Target, dihydroorotate dehydrogenase from Bacillaceae: MSSLMIVGADRLGGILDKLSSVGFDDVYHVNGRKGKMVNMEIPEKVSCILVLTDYVNHNLSTVIKKRAKSQSIPIYFAKRSWCSIYTVLKGVSA

Starting nanobody binder, numbered sequentially: DVQLVESGGGLVQPGGSLRLSCAASGDLSGILSMGWYRQAPGKQRELVATITSGGRINYADSVKGRFTISRDNAKNTVYLQMNSLRPEDTAVYYCNALKRLSPIRNRHYWGQGTLVTVSS

Predicted complex (target, then binder):
């Protein structure tokens, strides 16, 4: 079971439904606002991170990128659209 | 956890109809949506139709106008009415539920699948 952490946007809407078609059944979603999430550790089960570039605070994006590197977790970037997300994530969970 | 049991699959001729059922049981608190996916041999699993807890419905383009998703909340059951079936609809059909486990964590649950074969 592959776990994905999405950072950005307030709501994912129909994106959550579609993520299982690229192999992600377990999804963590952190909105793009600063606050508590700047200090959040990446959950152990997370196998990769997706940042929604058009809906993320700059400071949070920087912190998440740094933490992903330090924990050797793959990090990807896309716009908040299924087309953009699918292009980035296809084949990743395989 | 959530258990999903599909039924209604079978062999049907092109142009025919089938109705799939998915009964949900277990801890159903936090269910955000339920729906149907399918997987044909050698292909990736694809979304067919979903219905959210609020009643919003979405279909894959390939099935729009031919398939109808519906829900019976009293029975915790989701249905897929499949009309005008084509050979390319042949697949194992899986019921899916999306559940919120925590403020930031969501999980998909799957049934065992039911085979639909459309052949002349």
């Amino acid at each position: 079971m592959s776990s994905l952490m999405i950072v950005g946007a307030d709501r994912l809407g129909g994106i959550l439904d579609k993520l299982s078609s690229v192999g992600f059944d377990d999804v963590y979603h952190v909105n793009g606002r600063k606050g508590k999430m700047v200090n959040m550790e990446i959950p152990e089960k997370v196998s990769c991170i997706l940042v929604l570039t058009d809906y993320v605070n700059h400071n949070l994006s920087t912190v998440i990128k740094k933490r992903a590197k330090s924990q050797s977790i793959p990090i990807y970037f896309a716009k908040r659209s299924w087309c953009s997300i699918y292009t980035v994530l296809k084949g990743v969970s395989a | 956890d959530v258990q999903l049991v599909e039924s209604g699959g079978g062999l049907v001729q092109p142009g025919g109809s089938l109705r799939l059922s998915c009964a949900a049981s277990g801890d159903l608190s936090g269910i955000l949506s339920m729906g149907w996916y399918r997987q044909a041999p050698g292909k990736q699993r694809e979304l067919v139709a979903t219905i959210t807890s609020g009643g919003r419905i979405n279909y894959a383009d390939s099935v729009k106008g031919r398939f109808t998703i519906s829900r019976d909340n009293a029975k915790n059951t989701v249905y897929l009415q499949m009309n005008s079936l084509r050979p390319e609809d042949t697949a194992v059909y899986y019921c899916n539920a999306l559940k919120r486990l925590s403020p930031i964590r969501n999980r998909h649950y799957w049934g065992q699948g039911t085979l639909v074969t459309v052949s002349s």

All structures and binding effects described here are computed predictions, not measurements.

## Mutant 1

Might the binder with Arg56→Leu + Leu98→Asn + Arg107→Val be expected to bind more poorly?

Prediction: Yes, far more poorly than the starting design, our first baseline. In the baseline's CDR3 loop, Leu98 rests against target Leu16 and Arg107 forms a salt bridge with target Asp26. Arg56, in CDR2, makes no lasting contact. The mutant cannot be placed reliably on the target, and no single substitution can be blamed.

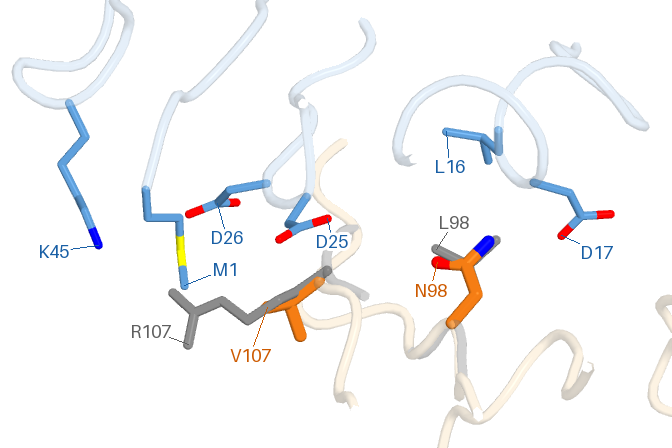
Leu98→Asn + Arg107→Val overlaid on the baseline pose near target Leu16 and Asp26, with old side chains gray, new ones orange and target residues blue. In every panel, a dashed line is a polar contact in that particular model; a bond that most other predictions lack is treated as absent in the text.

## Mutant 2

True or false: with Arg56→Lys, the binder no longer binds as well as the baseline?

Prediction: False; it binds about as well. Neither positive side chain engages the target steadily, and the baseline stays.

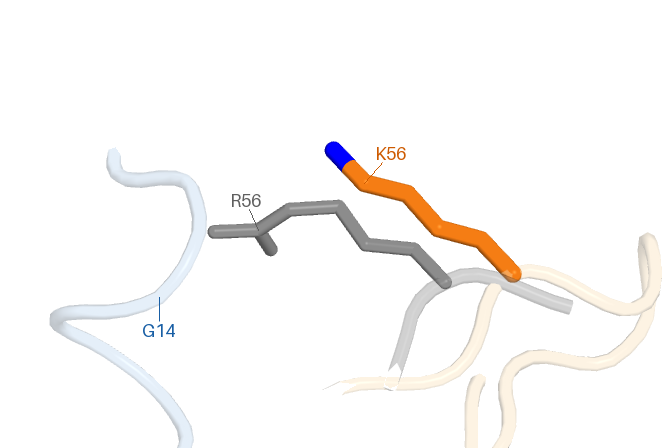
Arg56→Lys, with target Gly14.

## Mutant 3

Does Thr52→Ser + Ile57→Leu + Asn58→Ser strengthen or weaken the complex?

Prediction: Neither, to any real degree. These CDR2 positions lack stable target contacts before and after, and the substitutions are not kept.

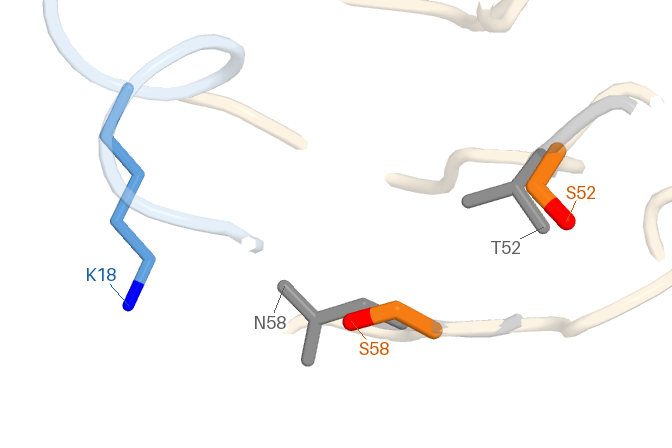
Thr52→Ser + Asn58→Ser, with target Lys18.

## Mutant 4

Is there any binding benefit from Leu32→Val + Asn106→Ser + Arg107→Leu?

Prediction: None; the set is a large liability. Binder Leu32 has no regular partner, but Asn106 touches target Leu16 and pairs backbones with target Val27, while Arg107 bridges to target Asp26. Serine may offer too little bulk, though without a trustworthy pose for the mutant the cause remains open.

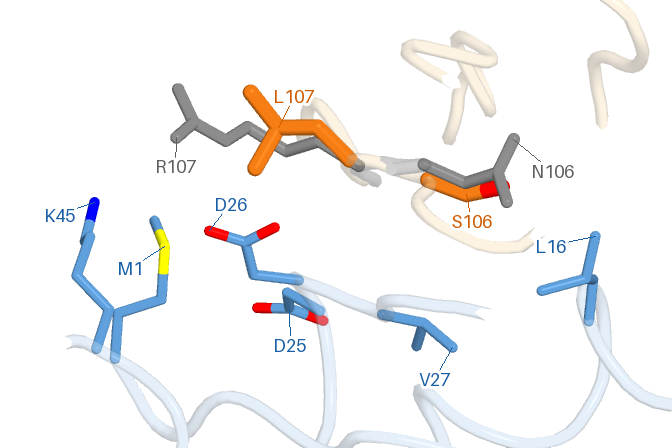
Asn106→Ser + Arg107→Leu overlaid on the baseline pose near target Leu16, Asp26 and Val27.

## Mutant 5

Is binding lost with Arg56→Trp?

Prediction: No, it is roughly preserved. Even a large aromatic ring finds no steady partner here, so the baseline stands.

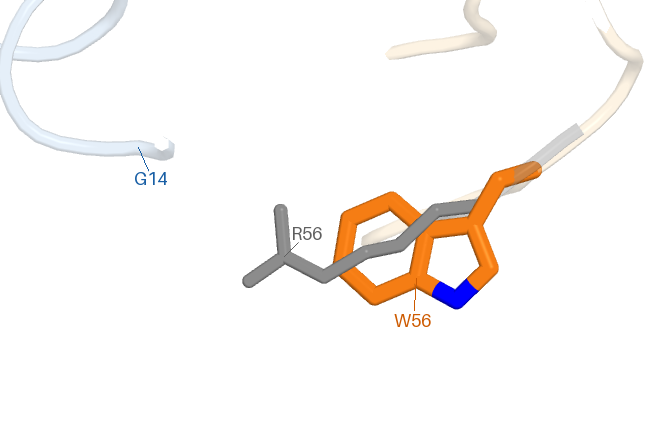
Arg56→Trp, with target Gly14.

## Mutant 6

How would you characterise the impact of Gly54→Asp + Arg56→Ser + Ser102→Thr on the bound state?

Prediction: It is essentially unaltered. CDR2 becomes more negative, but none of the three positions holds the target in either design. The set is dropped.

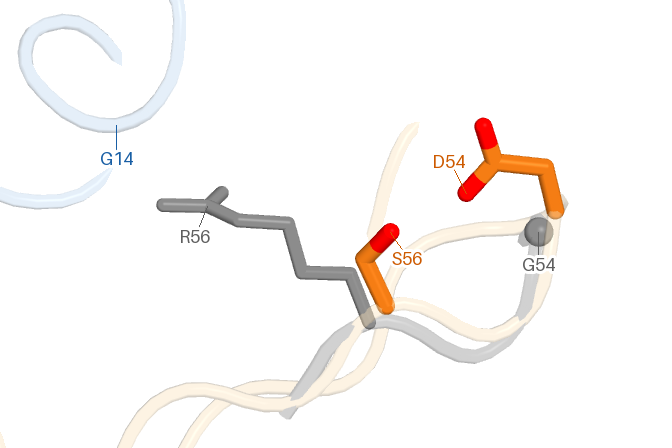
Gly54→Asp + Arg56→Ser, with target Gly14.

## Mutant 7

Should we expect poorer binding from Thr50→Asp + Arg105→Phe + Arg107→Leu?

Prediction: Yes, much poorer. Both baseline arginines form salt bridges with target Asp26, and Arg105 also lies against and hydrogen-bonds to target Tyr28. Binder Thr50 only grazes target Asp17. Removing two positive charges and adding a negative one plausibly suits this acidic surface badly, but the mutant yields no dependable pose to check.

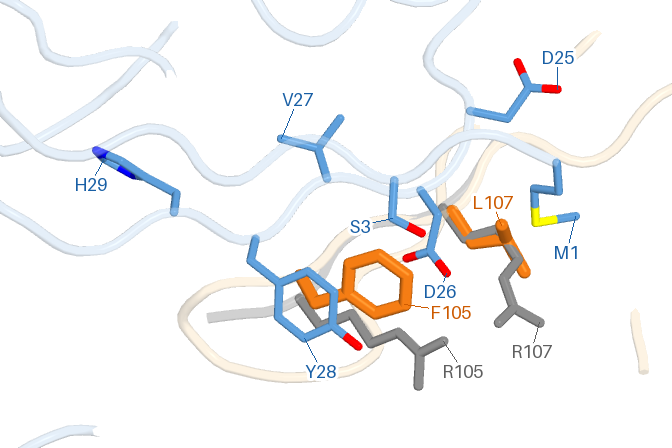
Arg105→Phe + Arg107→Leu overlaid on the baseline pose near target Asp26 and Tyr28.

## Mutant 8

True or false: Asn106→Tyr leaves the binder weaker than the baseline?

Prediction: False; it binds far better and becomes the new baseline. Like asparagine, tyrosine contacts target Leu16 and makes a backbone hydrogen bond with target Val27. Binder Ile104 also gains contact with target Val30. The larger ring probably covers the hydrophobic leucine more fully while preserving the pairing with the target's strand.

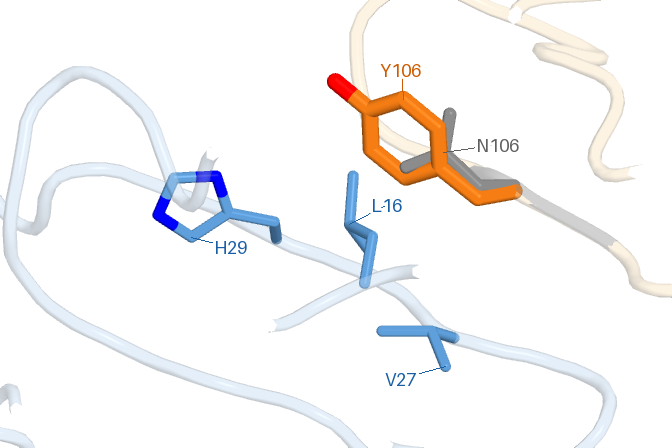
Asn106→Tyr, with target Leu16, Val27 and His29.

## Mutant 9

Does Gly54→Asp tighten or loosen the complex?

Prediction: It does neither appreciably. Glycine and aspartate both lack a persistent target contact, and the baseline is unchanged.

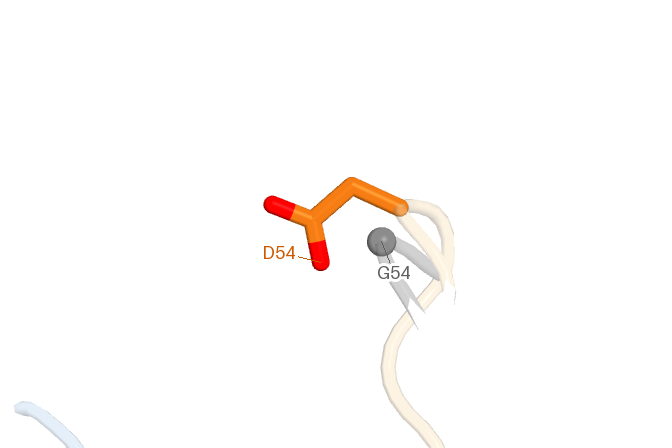
Gly54→Asp, with no target residue near enough to draw.

## Mutant 10

Does any binding benefit come from Leu98→Trp + Ile104→Met + Arg105→Val?

Prediction: None; together they are a serious liability. Binder Trp98 reaches target Val27 as well as Leu16, and Met104 trades target Tyr28 and Val30 for His29, Met37 and Met40. Binder Val105 still touches target Tyr28 but loses arginine's hydrogen bond to it and the salt bridge to target Asp26.

The binder also shifts, losing hydrogen bonds from its Ser33, Tyr37 and His108 to the target helix. The new contacts apparently cannot repay these losses, though the substitutions' separate effects are unknown.

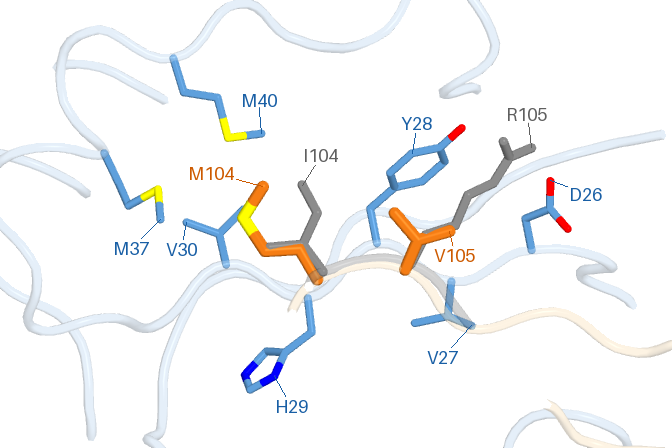
Ile104→Met + Arg105→Val, with target Asp26, Tyr28, Val30, Met37 and Met40.

## Mutant 11

Is binding lost with Ile104→Gln?

Prediction: Yes, it declines. The backbone hydrogen bond to target His29 survives, but packing against target Tyr28 and Val30 disappears. This lone substitution suggests that the patch prefers a branched hydrophobic side chain to a polar amide.

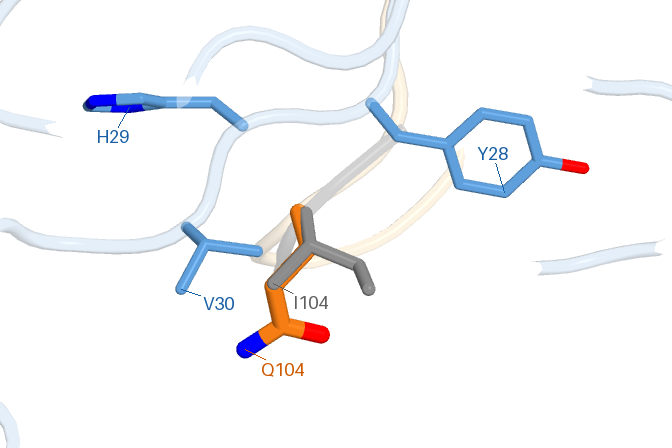
Ile104→Gln, with target Tyr28, His29 and Val30.

## Mutant 12

What does Thr50→His + Arg107→Leu + His108→Arg do to the bound state?

Prediction: It is stabilised, and all three substitutions enter the baseline. Binder His108 lay against target Asp17, Ser20 and Asp25. Arg108 keeps the packing and backbone pairing with Asp25, and adds a salt bridge to Asp17 and a hydrogen bond to Ser20. Binder position 50 still only brushes target Asp17.

Binder Leu107 gives up the salt bridge but lies against target Met1 and Asp26, and removes a positive charge near target Lys45. Arg107 is therefore dispensable here, although mutants 1, 4 and 7 all replaced it. Better charge placement may explain the gain, outweighing losses such as binder Ser33's hydrogen bond to target Asp17.

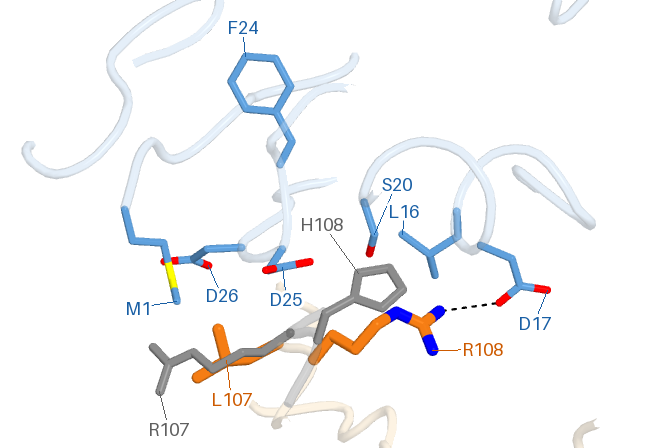
Arg107→Leu + His108→Arg, with target Met1, Asp17, Ser20, Asp25 and Asp26.

## Mutant 13

Might Thr52→Ser + Gly54→Asp + Ile57→Leu be expected to impair binding?

Prediction: No; this mutant should bind better, and it becomes the baseline. None of these positions contacts the target steadily, before or after. Elsewhere, binder Ser33 regains its bond to target Asp17, and binder Tyr37 engages target Ser20 and the Lys18 backbone. The effect may be indirect; the contacts do not explain why substitutions that made little difference in mutants 3, 6 and 9 help here.

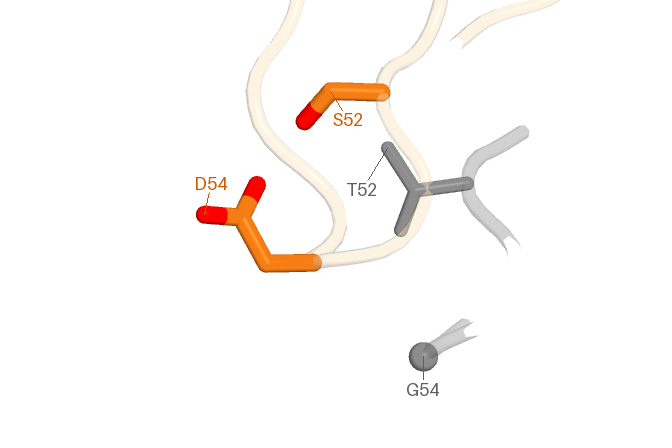
Thr52→Ser + Gly54→Asp, with no target residue near enough to draw.

## Mutant 14

True or false: with Leu98→His + Ile104→Leu + Leu107→His, binding falls below the baseline's?

Prediction: True, far below. Binder His98 still meets target Leu16, and His107 adds a hydrogen bond to target Asp26. However, binder Leu104 loses isoleucine's packing with target Tyr28, His29 and Val30, keeping only Met40 and the backbone bond. Binder Ser33 and Tyr37 also lose helix contacts. Shape may matter at 104 as well as hydrophobicity, but either histidine could share the blame.

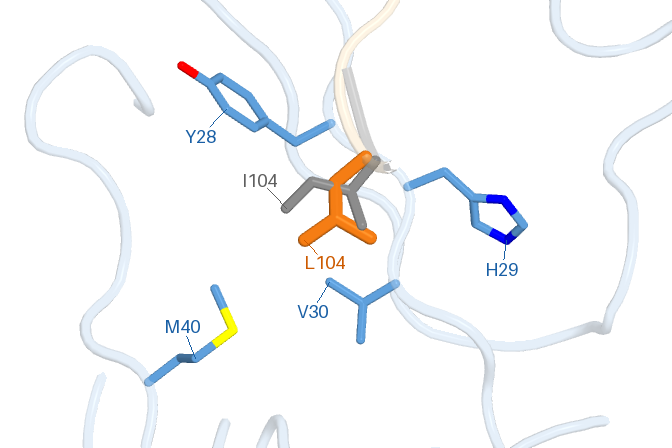
Ile104→Leu, with target Tyr28, His29, Val30 and Met40.

## Mutant 15

Does Arg105→His + Leu107→Pro + Arg108→Gln strengthen or weaken the complex?

Prediction: It weakens it greatly. Binder His105 hydrogen-bonds to target Asp26 and Tyr28 but lacks arginine's salt bridge, and Gln108 loses the bridge to target Asp17. Binder Pro107 only skims target Asp25 and Asp26, whereas leucine rested against the latter. Lost charge pairing is a likely cause, though proline may also strain the loop.

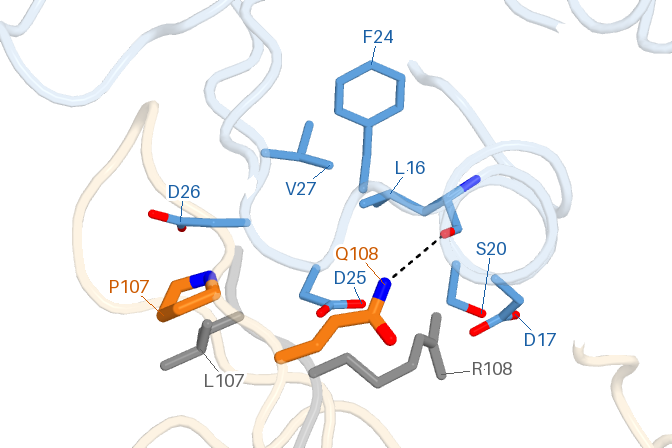
Leu107→Pro + Arg108→Gln, with target Asp17, Ser20, Asp25 and Asp26.

## Mutant 16

Is there any binding benefit from Arg108→Gln alone?

Prediction: None; it is a major liability. Glutamine retains hydrogen bonds to target Leu16, Ser20 and Asp25, but loses the salt bridge and packing with target Asp17. Binder Ser33 and Tyr37 again lose helix contacts. Arginine's hold on Asp17 seems to anchor this region in a way a neutral amide cannot.

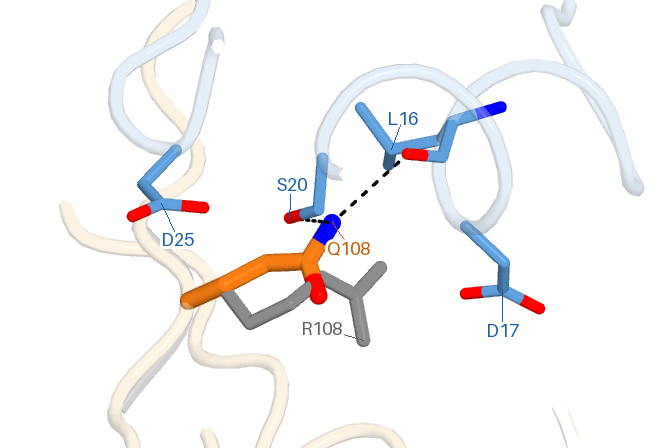
Arg108→Gln, with target Leu16, Asp17, Ser20 and Asp25.

## What does this target want?

The best design is mutant 13, predicted to bind far better than the start: DVQLVESGGGLVQPGGSLRLSCAASGDLSGILSMGWYRQAPGKQRELVAHISSDGRLNYADSVKGRFTISRDNAKNTVYLQMNSLRPEDTAVYYCNALKRLSPIRYLRYWGQGTLVTVSS

It carries Thr50→His + Thr52→Ser + Gly54→Asp + Ile57→Leu + Asn106→Tyr + Arg107→Leu + His108→Arg, and its interface is modelled with confidence.

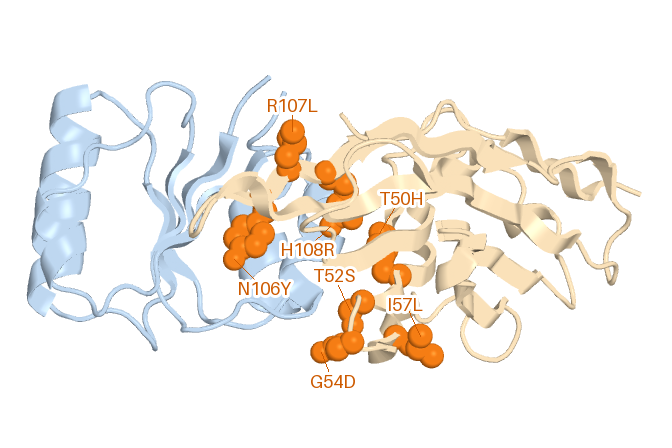
The final complex, target pale blue and binder pale orange, with side chains that differ from the start as orange spheres.

The predictions favor a CDR3 whose backbone at 104, 106 and 108 pairs with target His29, Val27 and Asp25. Single substitutions support isoleucine at 104 against target Tyr28 and Val30, aromatic tyrosine at 106 over target Leu16, and positively charged arginine at 108 beside target Asp17.

Less directly, combined substitutions favor keeping binder Leu98 against target Leu16, and binder Arg105 and Leu107 at target Asp26. Around them, binder Ser33 and Tyr37 hold the target helix, while binder Arg45 and Trp110 engage target Asp25.

Binder positions 52, 54 and 56–58 appear tolerant and offer no direct grip. The predictions argue against a polar amide at 104 or 108, and against combinations that remove Leu98 or Arg105.